# Reshaping a minibinder against Staphylococcus aureus GatD

The target is the GatD subunit of lipid II isoglutaminyl synthase: MHELTIYHFMSDKLNLYSDIGNIIALRQRAKKRNIKVNVVEINETEGITFDECDIFFIGGGSDREQALATKELSKIKTPLKEAIEDGMPGLTICGGYQFLGKKYITPDGTELEGLGILDFYTESKTNRLTGDIVIESDTFGTIVGFENHGGRTYHDFGTLGHVTFGYGNNDEDKKEGIHYKNLLGTYLHGPILPKNYEITDYLLEKACERKGIPFEPKEIDNEAEIQAKQVLIDRANRQKKSR

The starting binder is: SEERKEAVKFVKALLSVLKDPGVSEEEVLKAAEEVVDSVPDFNIYSPKGFKAIEEKVEISESR

Modelled complex:
Amino acid sequence: MHELTIYHFMSDKLNLYSDIGNIIALRQRAKKRNIKVNVVEINETEGITFDECDIFFIGGGSDREQALATKELSKIKTPLKEAIEDGMPGLTICGGYQFLGKKYITPDGTELEGLGILDFYTESKTNRLTGDIVIESDTFGTIVGFENHGGRTYHDFGTLGHVTFGYGNNDEDKKEGIHYKNLLGTYLHGPILPKNYEITDYLLEKACERKGIPFEPKEIDNEAEIQAKQVLIDRANRQKKSR
Amino acid sequence: SEERKEAVKFVKALLSVLKDPGVSEEEVLKAAEEVVDSVPDFNIYSPKGFKAIEEKVEISESR
């Protein structure tokens, strides 16, 4: 049986919306392809390398929890940046996404230093962008979830796609997330992976390609995921009509 | 209540994806109702709602 190892960083601090659904989605879709997923929780980063990592995951938390997690992650920013530049698949959620950039500007104008791995910034406001979100993606199809963030993120990298309902990275450009090599960053919760199986399969397939193991069958039954996604699409459509 | 019906529909859809394939639709629906009813003023946008879902999935997997 082939295996993949997921590094789940800062799970003791960055678990605001409970990421178990993302982990379960990865395990289930890997199992359907005869792949065992091993999850390694990494809460102290001193001396960590990515030699045995196939996928990494960084969640979101409160502002205080994110500041503590970012300080810990700074101990490995060089090997993390090298892994990203080498094409390691990764999923980063909300604060985990935001702090990959250069800086985060709080509502009172305080500048918090990010990891500086990618050239972008986030500016937070007290008025939160909250609600259901629907994105159309050339790569991932229709993406659904919910968002709840004060941060507005600005960058010139690739994105997950175009926002058709909701806000996304900011309430200006109608784009959501970041897609750089095999790194994904997003404001979407829900959790994001169970309903958005195209994203789950992308992360797994890229990991398999890098490890030299098969990702077969390529197509599997997605009926439950499609039905779950449709619930959110229908809800978004009802909100459009009441606006 | 219409809000309860909407919440149950949302949780049922998510649990259908997360539970093992052998779990019946009746069992999934019952689990979804238990999640929604276990959290006062259940809100799909709140961390408390998601924690209740997580606990239900973990219990199901251990059985």
């Amino acid at each position: 049986m082939h295996e993949l190892t997921i590094y789940h960083f800062m799970s003791d601090k960055l678990n605001l919306y409970s990421d178990i659904g993302n982990i379960i989605a990865l395990r289930q879709r890997a199992k359907k392809r005869n792949i065992k997923v091993n999850v390694v929780e990494i809460n102290e980063t001193e001396g960590i390398t990515f030699d045995e990592c196939d996928i990494f995951f960084i969640g979101g938390g409160s502002d205080r929890e994110q500041a503590l997690a970012t300080k810990e992650l700074s101990k490995i920013k060089t090997p993390l940046k090298e892994a990203i530049e080498d094409g390691m698949p990764g999923l980063t959620i909300c604060g985990g996404y935001q702090f990959l950039g250069k800086k985060y500007i709080t509502p009172d104008g305080t500048e918090l230093e990010g990891l500086g791995i990618l050239d972008f910034y986030t500016e937070s406001k007290t008025n939160r962008l909250t609600g259901d979100i629907v994105i159309e993606s050339d790569t991932f199809g229709t993406i659904v979830g919910f968002e709840n963030h004060g941060g507005r993120t600005y960058h010139d990298f690739g994105t997950l796609g175009h926002v058709t309902f909701g806000y996304g990275n900011n309430d200006e450009d109608k784009k959501e997330g970041i897609h750089y090599k095999n790194l994904l960053g997003t404001y979407l919760h829900g959790p994001i992976l169970p309903k958005n199986y195209e994203i789950t399969d992308y992360l797994l397939e890229k990991a398999c390609e890098r490890k030299g193991i098969p990702f077969e069958p390529k197509e599997i039954d997605n009926e439950a995921e499609i039905q779950a996604k449709q619930v959110l699409i229908d809800r978004a459509n009802r909100q459009k009509k009441s606006r | 209540s219409e809000e309860r019906k909407e919440a149950v529909k949302f949780v049922k859809a998510l649990l259908s994806v997360l539970k093992d394939p052998g779990v019946s639709e009746e069992e999934v629906l019952k689990a979804a109702e238990e999640v929604v009813d276990s959290v006062p003023d259940f809100n799909i946008y709140s961390p408390k709602g998601f924690k209740a879902i997580e606990e239900k999935v973990e219990i199901s997997e251990s059985r």

All structures and shifts in binding here come from computation, not experiment.

## K to L at position 19, Y to N at position 45, F to I at position 50

What follows from changing two binder loop residues and one in helix 3?

The modelled interface improves, making this design the current lead. Binder N45 keeps tyrosine's hydrogen bond to target D132 and contact with F146, but not its bond to R235. Binder I50 gives up target F146 and P191 while adding a backbone hydrogen bond with S18, and position 19 still only grazes target Q28. The two rings seem dispensable, though no single substitution can take the credit.

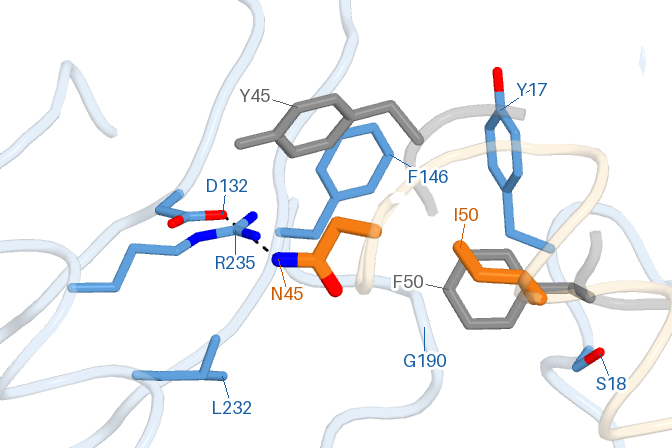
Y to N at position 45 and F to I at position 50, with old side chains gray, new ones orange, and target residues including S18, D132 and F146 blue. Here and below, any dashes link polar atoms that lie close in one sampled model; only those that persist from model to model count as bonds in the text.

## V to L at position 57

How does a larger aliphatic residue fare in helix 3?

It scores slightly below the current lead. Binder L57 meets target I24 more fully, but hydrogen bonds to target S18 and R235 disappear elsewhere, perhaps outweighing that packing.

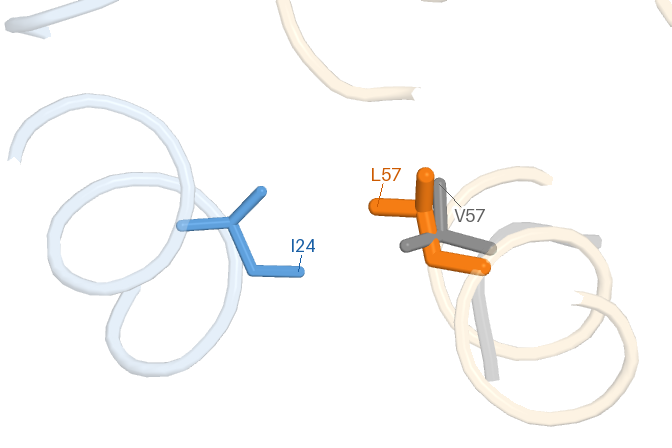
V to L at position 57, beside target I24.

## I to L at position 44, P to F at position 47

What happens when helix 3 and the preceding loop change together?

The result is a predicted loss. Binder residue 44 leaves target L232 and R235 for F146, while residue 47 moves from target Y17 to L16. Both remain hydrophobic, so shape may be the difficulty.

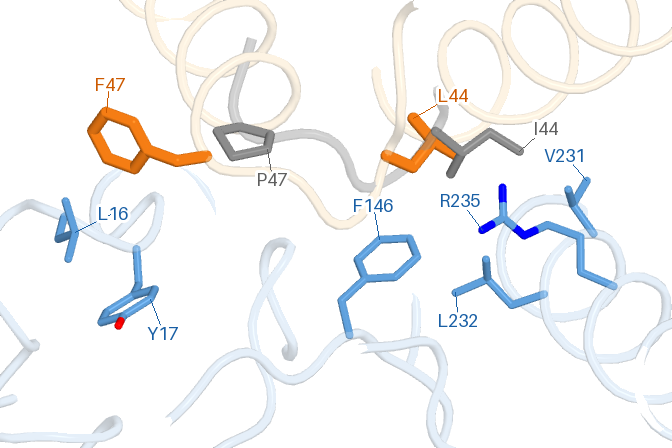
I to L at position 44 and P to F at position 47, near target L16, Y17, F146 and L232.

## N to H at position 45

Does the choice of polar side chain matter in this loop?

Yes, the modelled interface deteriorates. Like asparagine, histidine hydrogen-bonds to target D132 and touches F146, so its own contacts leave the loss unexplained.

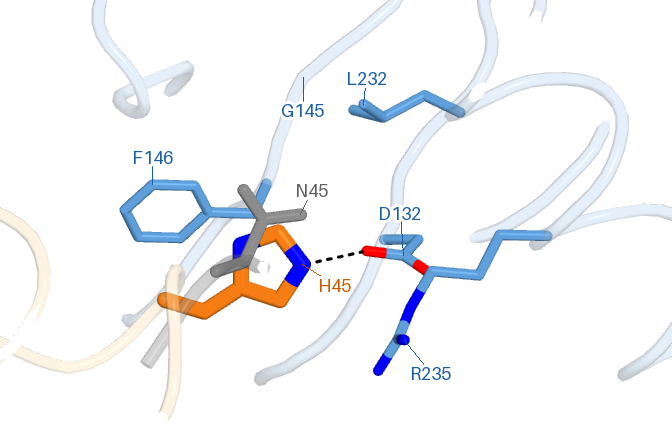
N to H at position 45, with target D132 and F146.

## E to W at position 6, N to E at position 43

What comes of removing an acid from helix 1 and adding one to a loop?

A large predicted loss follows. Binder W6 rests against target R238 but cannot form glutamate's salt bridge, and binder E43 loses asparagine's hydrogen bond to target R235. Either missing link could contribute.

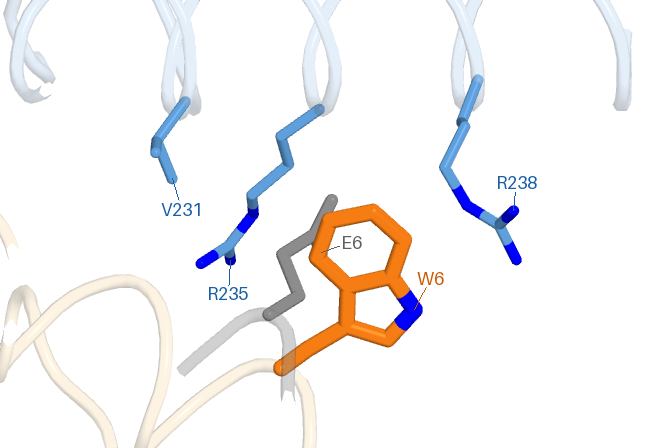
E to W at position 6, near target V231, R235 and R238.

## D to E at position 20

What does lengthening this loop acid do?

The design scores below the current lead. Binder E20 forms a salt bridge with target K31, which aspartate only brushed. That apparently favorable contact does not explain the outcome.

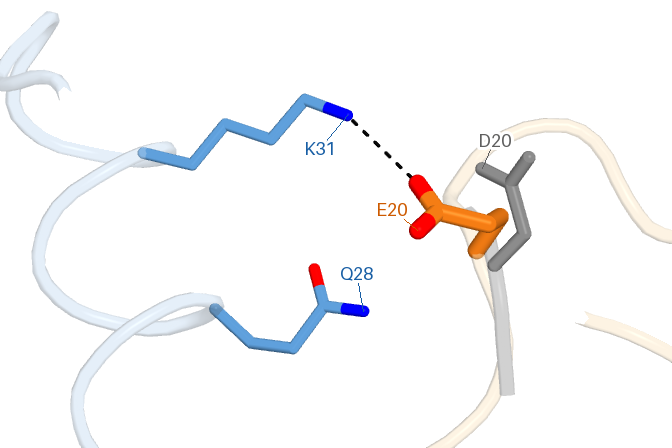
D to E at position 20, beside target Q28 and K31.

## S to I at position 16, E to L at position 54

What if helices 1 and 3 each become more hydrophobic?

A slight predicted gain makes this the current lead. Binder I16 sits against target A224, which serine scarcely reached. Binder L54 gives up hydrogen bonds to target N15 and S18 and lies against S18 and G21. Added nonpolar contact may just offset the lost bonds.

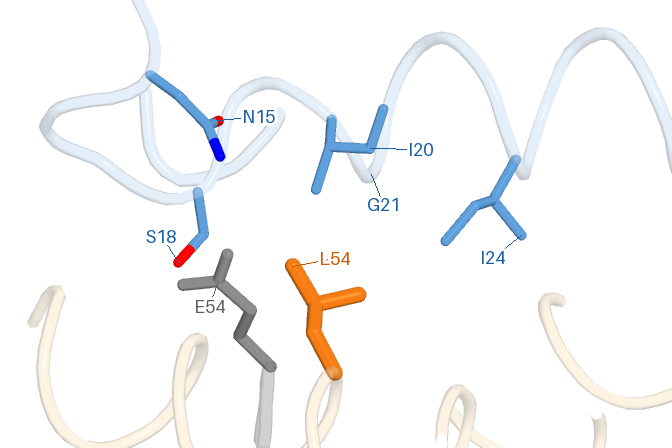
E to L at position 54, near target N15, S18 and G21.

## F to L at position 10, A to W at position 13, L to I at position 14

How does redistributing bulk along helix 1 play out?

The design scores about level with the current lead, which stays. Binder L10 retains target A228, V231 and L232, W13 adds target Q227, and I14 loses target P194. These changes may cancel.

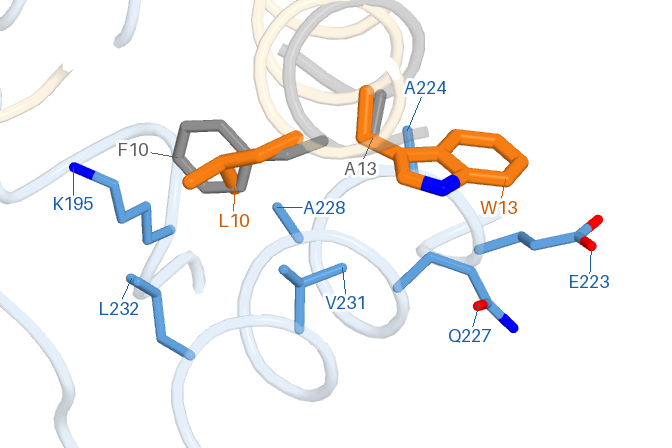
F to L at position 10 and A to W at position 13, facing target Q227, A228, V231 and L232.

## F to W at position 10, I to L at position 44

What results from a larger ring in helix 1 and a differently branched loop residue?

This design scores far below the current lead. The old residues touched target A228, V231, L232 and R235, but the new binder cannot be placed reliably. Crowding by tryptophan is only a guess.

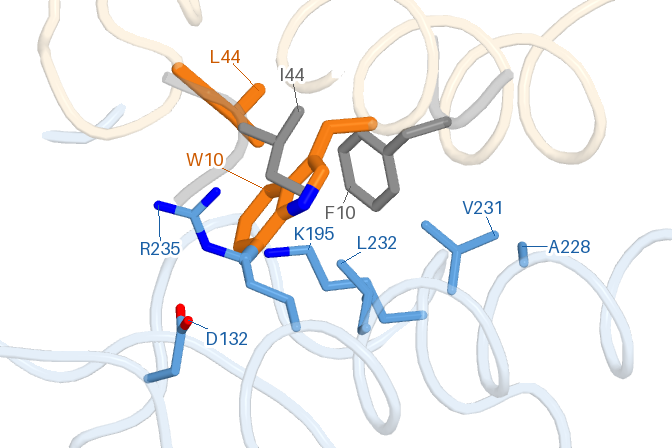
F to W at position 10 and I to L at position 44, with target A228, V231, L232 and R235.

## I to Q at position 16

How does an amide compare with isoleucine in helix 1?

The modelled interface improves slightly, and glutamine is carried forward. Both residues touch target A224, so the contacts offer little explanation, though a hydrophobic side chain appears unnecessary.

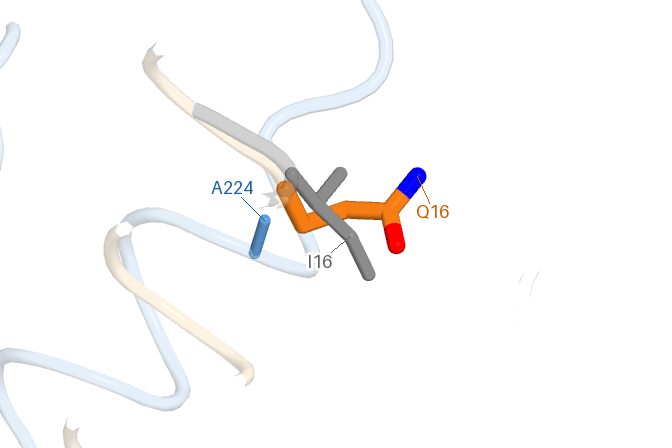
I to Q at position 16, beside target A224.

## A to E at position 13, N to Y at position 45, K to Q at position 51

What happens when the loop tyrosine returns alongside two helical charge changes?

The predicted loss is large, and the binder adopts a different pose. Its residue 45 abandons target D132 and F146 for Q227, while E13 and Q51 make only glancing contact. A charge may fit poorly where binder A13 met target Q227 and A228, but that substitution is not isolated.

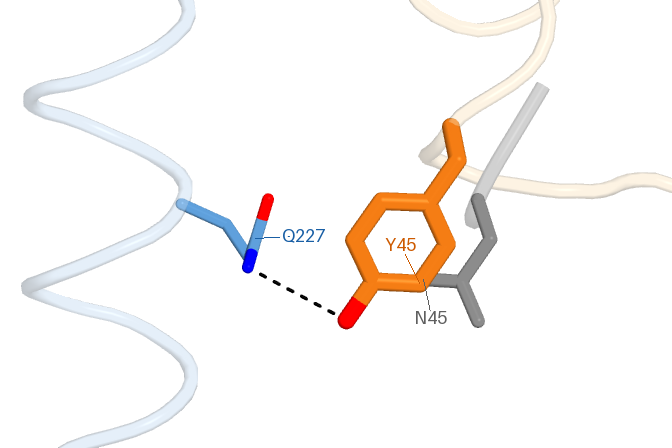
N to Y at position 45 near target Q227, with the old binder overlaid on the new pose.

## F to Y at position 10

What difference does one hydroxyl make in helix 1?

It brings a predicted gain and joins the current lead. Binder Y10 keeps the ring's contacts with target K195, A228, V231 and L232 and adds a hydrogen bond to K195. Gaining a polar partner without sacrificing packing is the likely benefit.

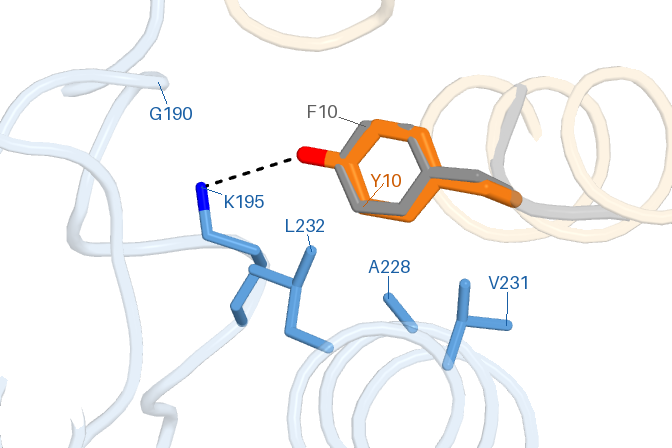
F to Y at position 10, among target K195, A228, V231 and L232.

## E to D at position 6, Y to D at position 10, N to F at position 45

How do two helix 1 aspartates and a loop phenylalanine fare?

The prediction is essentially unchanged, and the current lead stands. Binder D6 keeps the salt bridge to target R238, while D10 trades some packing for salt bridges to target K195 and R235. Binder F45 loses the bond to target D132 but touches F146 and G190. Charge pairing may compensate for the losses.

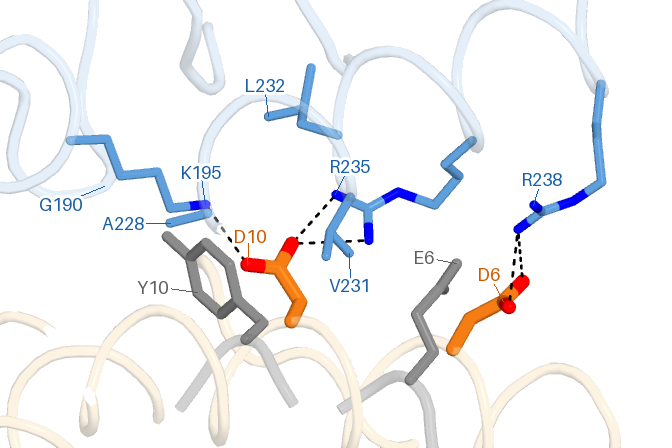
E to D at position 6 and Y to D at position 10, near target K195, R235 and R238.

## E to M at position 6

What does an uncharged, flexible residue do here in helix 1?

The modelled interface deteriorates sharply, and no dependable placement emerges. Methionine cannot reproduce glutamate's salt bridges to target R235 and R238. Together with the tryptophan and aspartate designs, this suggests that negative charge matters here.

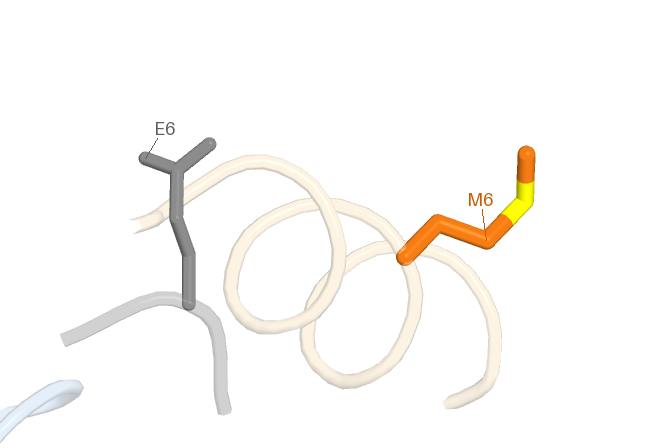
E to M at position 6, with the old binder overlaid on the new pose and no target residue near enough to draw.

## L to M at position 14, V to I at position 17, I to P at position 44

What comes of reshaping nonpolar residues in helix 1 and a loop?

The design scores above the current lead and replaces it. Binder M14 and I17 both retain target P194, while P44 only skims target R235. Binder N43 and N45 gain hydrogen bonds to target R235 and the G145 backbone, respectively. Proline may set the loop's shape favorably, though its contribution cannot be separated.

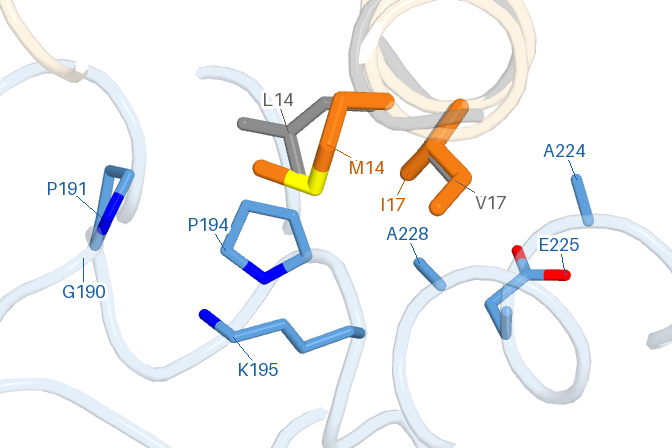
L to M at position 14 and V to I at position 17, near target P194, A224 and E225.

## N to D at position 43, E to N at position 61

What if a loop gains an acid while helix 3 loses one?

There is a predicted gain, and both substitutions are kept. Binder D43 turns a hydrogen bond with target R235 into a salt bridge, while residue 61 goes from no stable contact to brushing target I24 and Q28. The salt bridge is a plausible but unisolated cause.

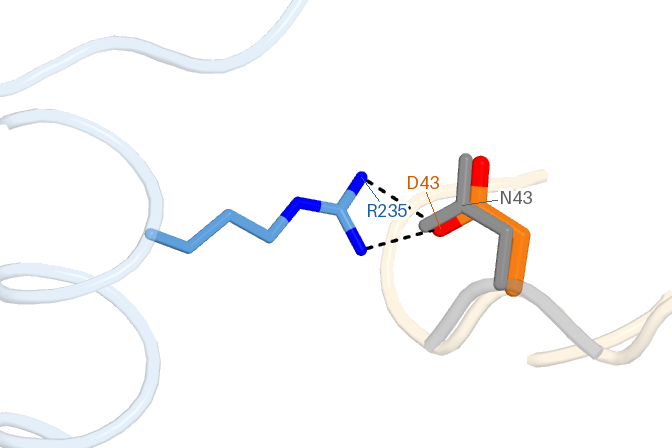
N to D at position 43, beside target R235.

## The resulting binder and what GatD favors

The best design overall scores far above the starting binder, with a confidently predicted interface: SEERKEAVKYVKAMLQILLDPGVSEEEVLKAAEEVVDSVPDFDPNSPKGIKAILEKVEISNSR

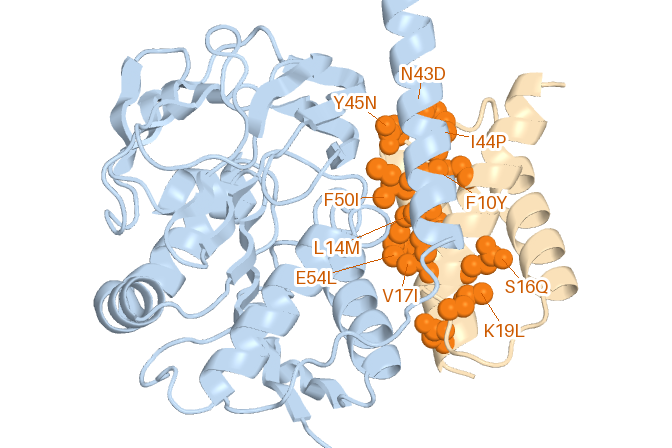
The final complex, with the target pale blue, the binder pale orange, and side chains that differ from the start as orange spheres.

Along binder helix 1, the predictions favor an acid at position 6 facing target R238, and tyrosine at 10 against target K195, A228, V231 and L232, although its hydrogen bond is absent from the final model. Nonpolar binder residues at 14, 17 and 18 gather around target P194, while position 16 can be polar.

In the binder loop, the favored combination is aspartate at 43 for target R235, proline at 44, and asparagine at 45 for target D132, G145 and F146. In helix 3, binder P47, I50, L54 and V57 supply nonpolar contact with target Y17, G190, G21 and I24, respectively.

The predictions argue against removing the charge at binder position 6, against histidine at 45 or glutamate at 20, and mildly against leucine at 57. Tryptophan at 10, glutamate at 13 or 43, leucine at 44 and phenylalanine at 47 are also suspect, though each appears only alongside other substitutions.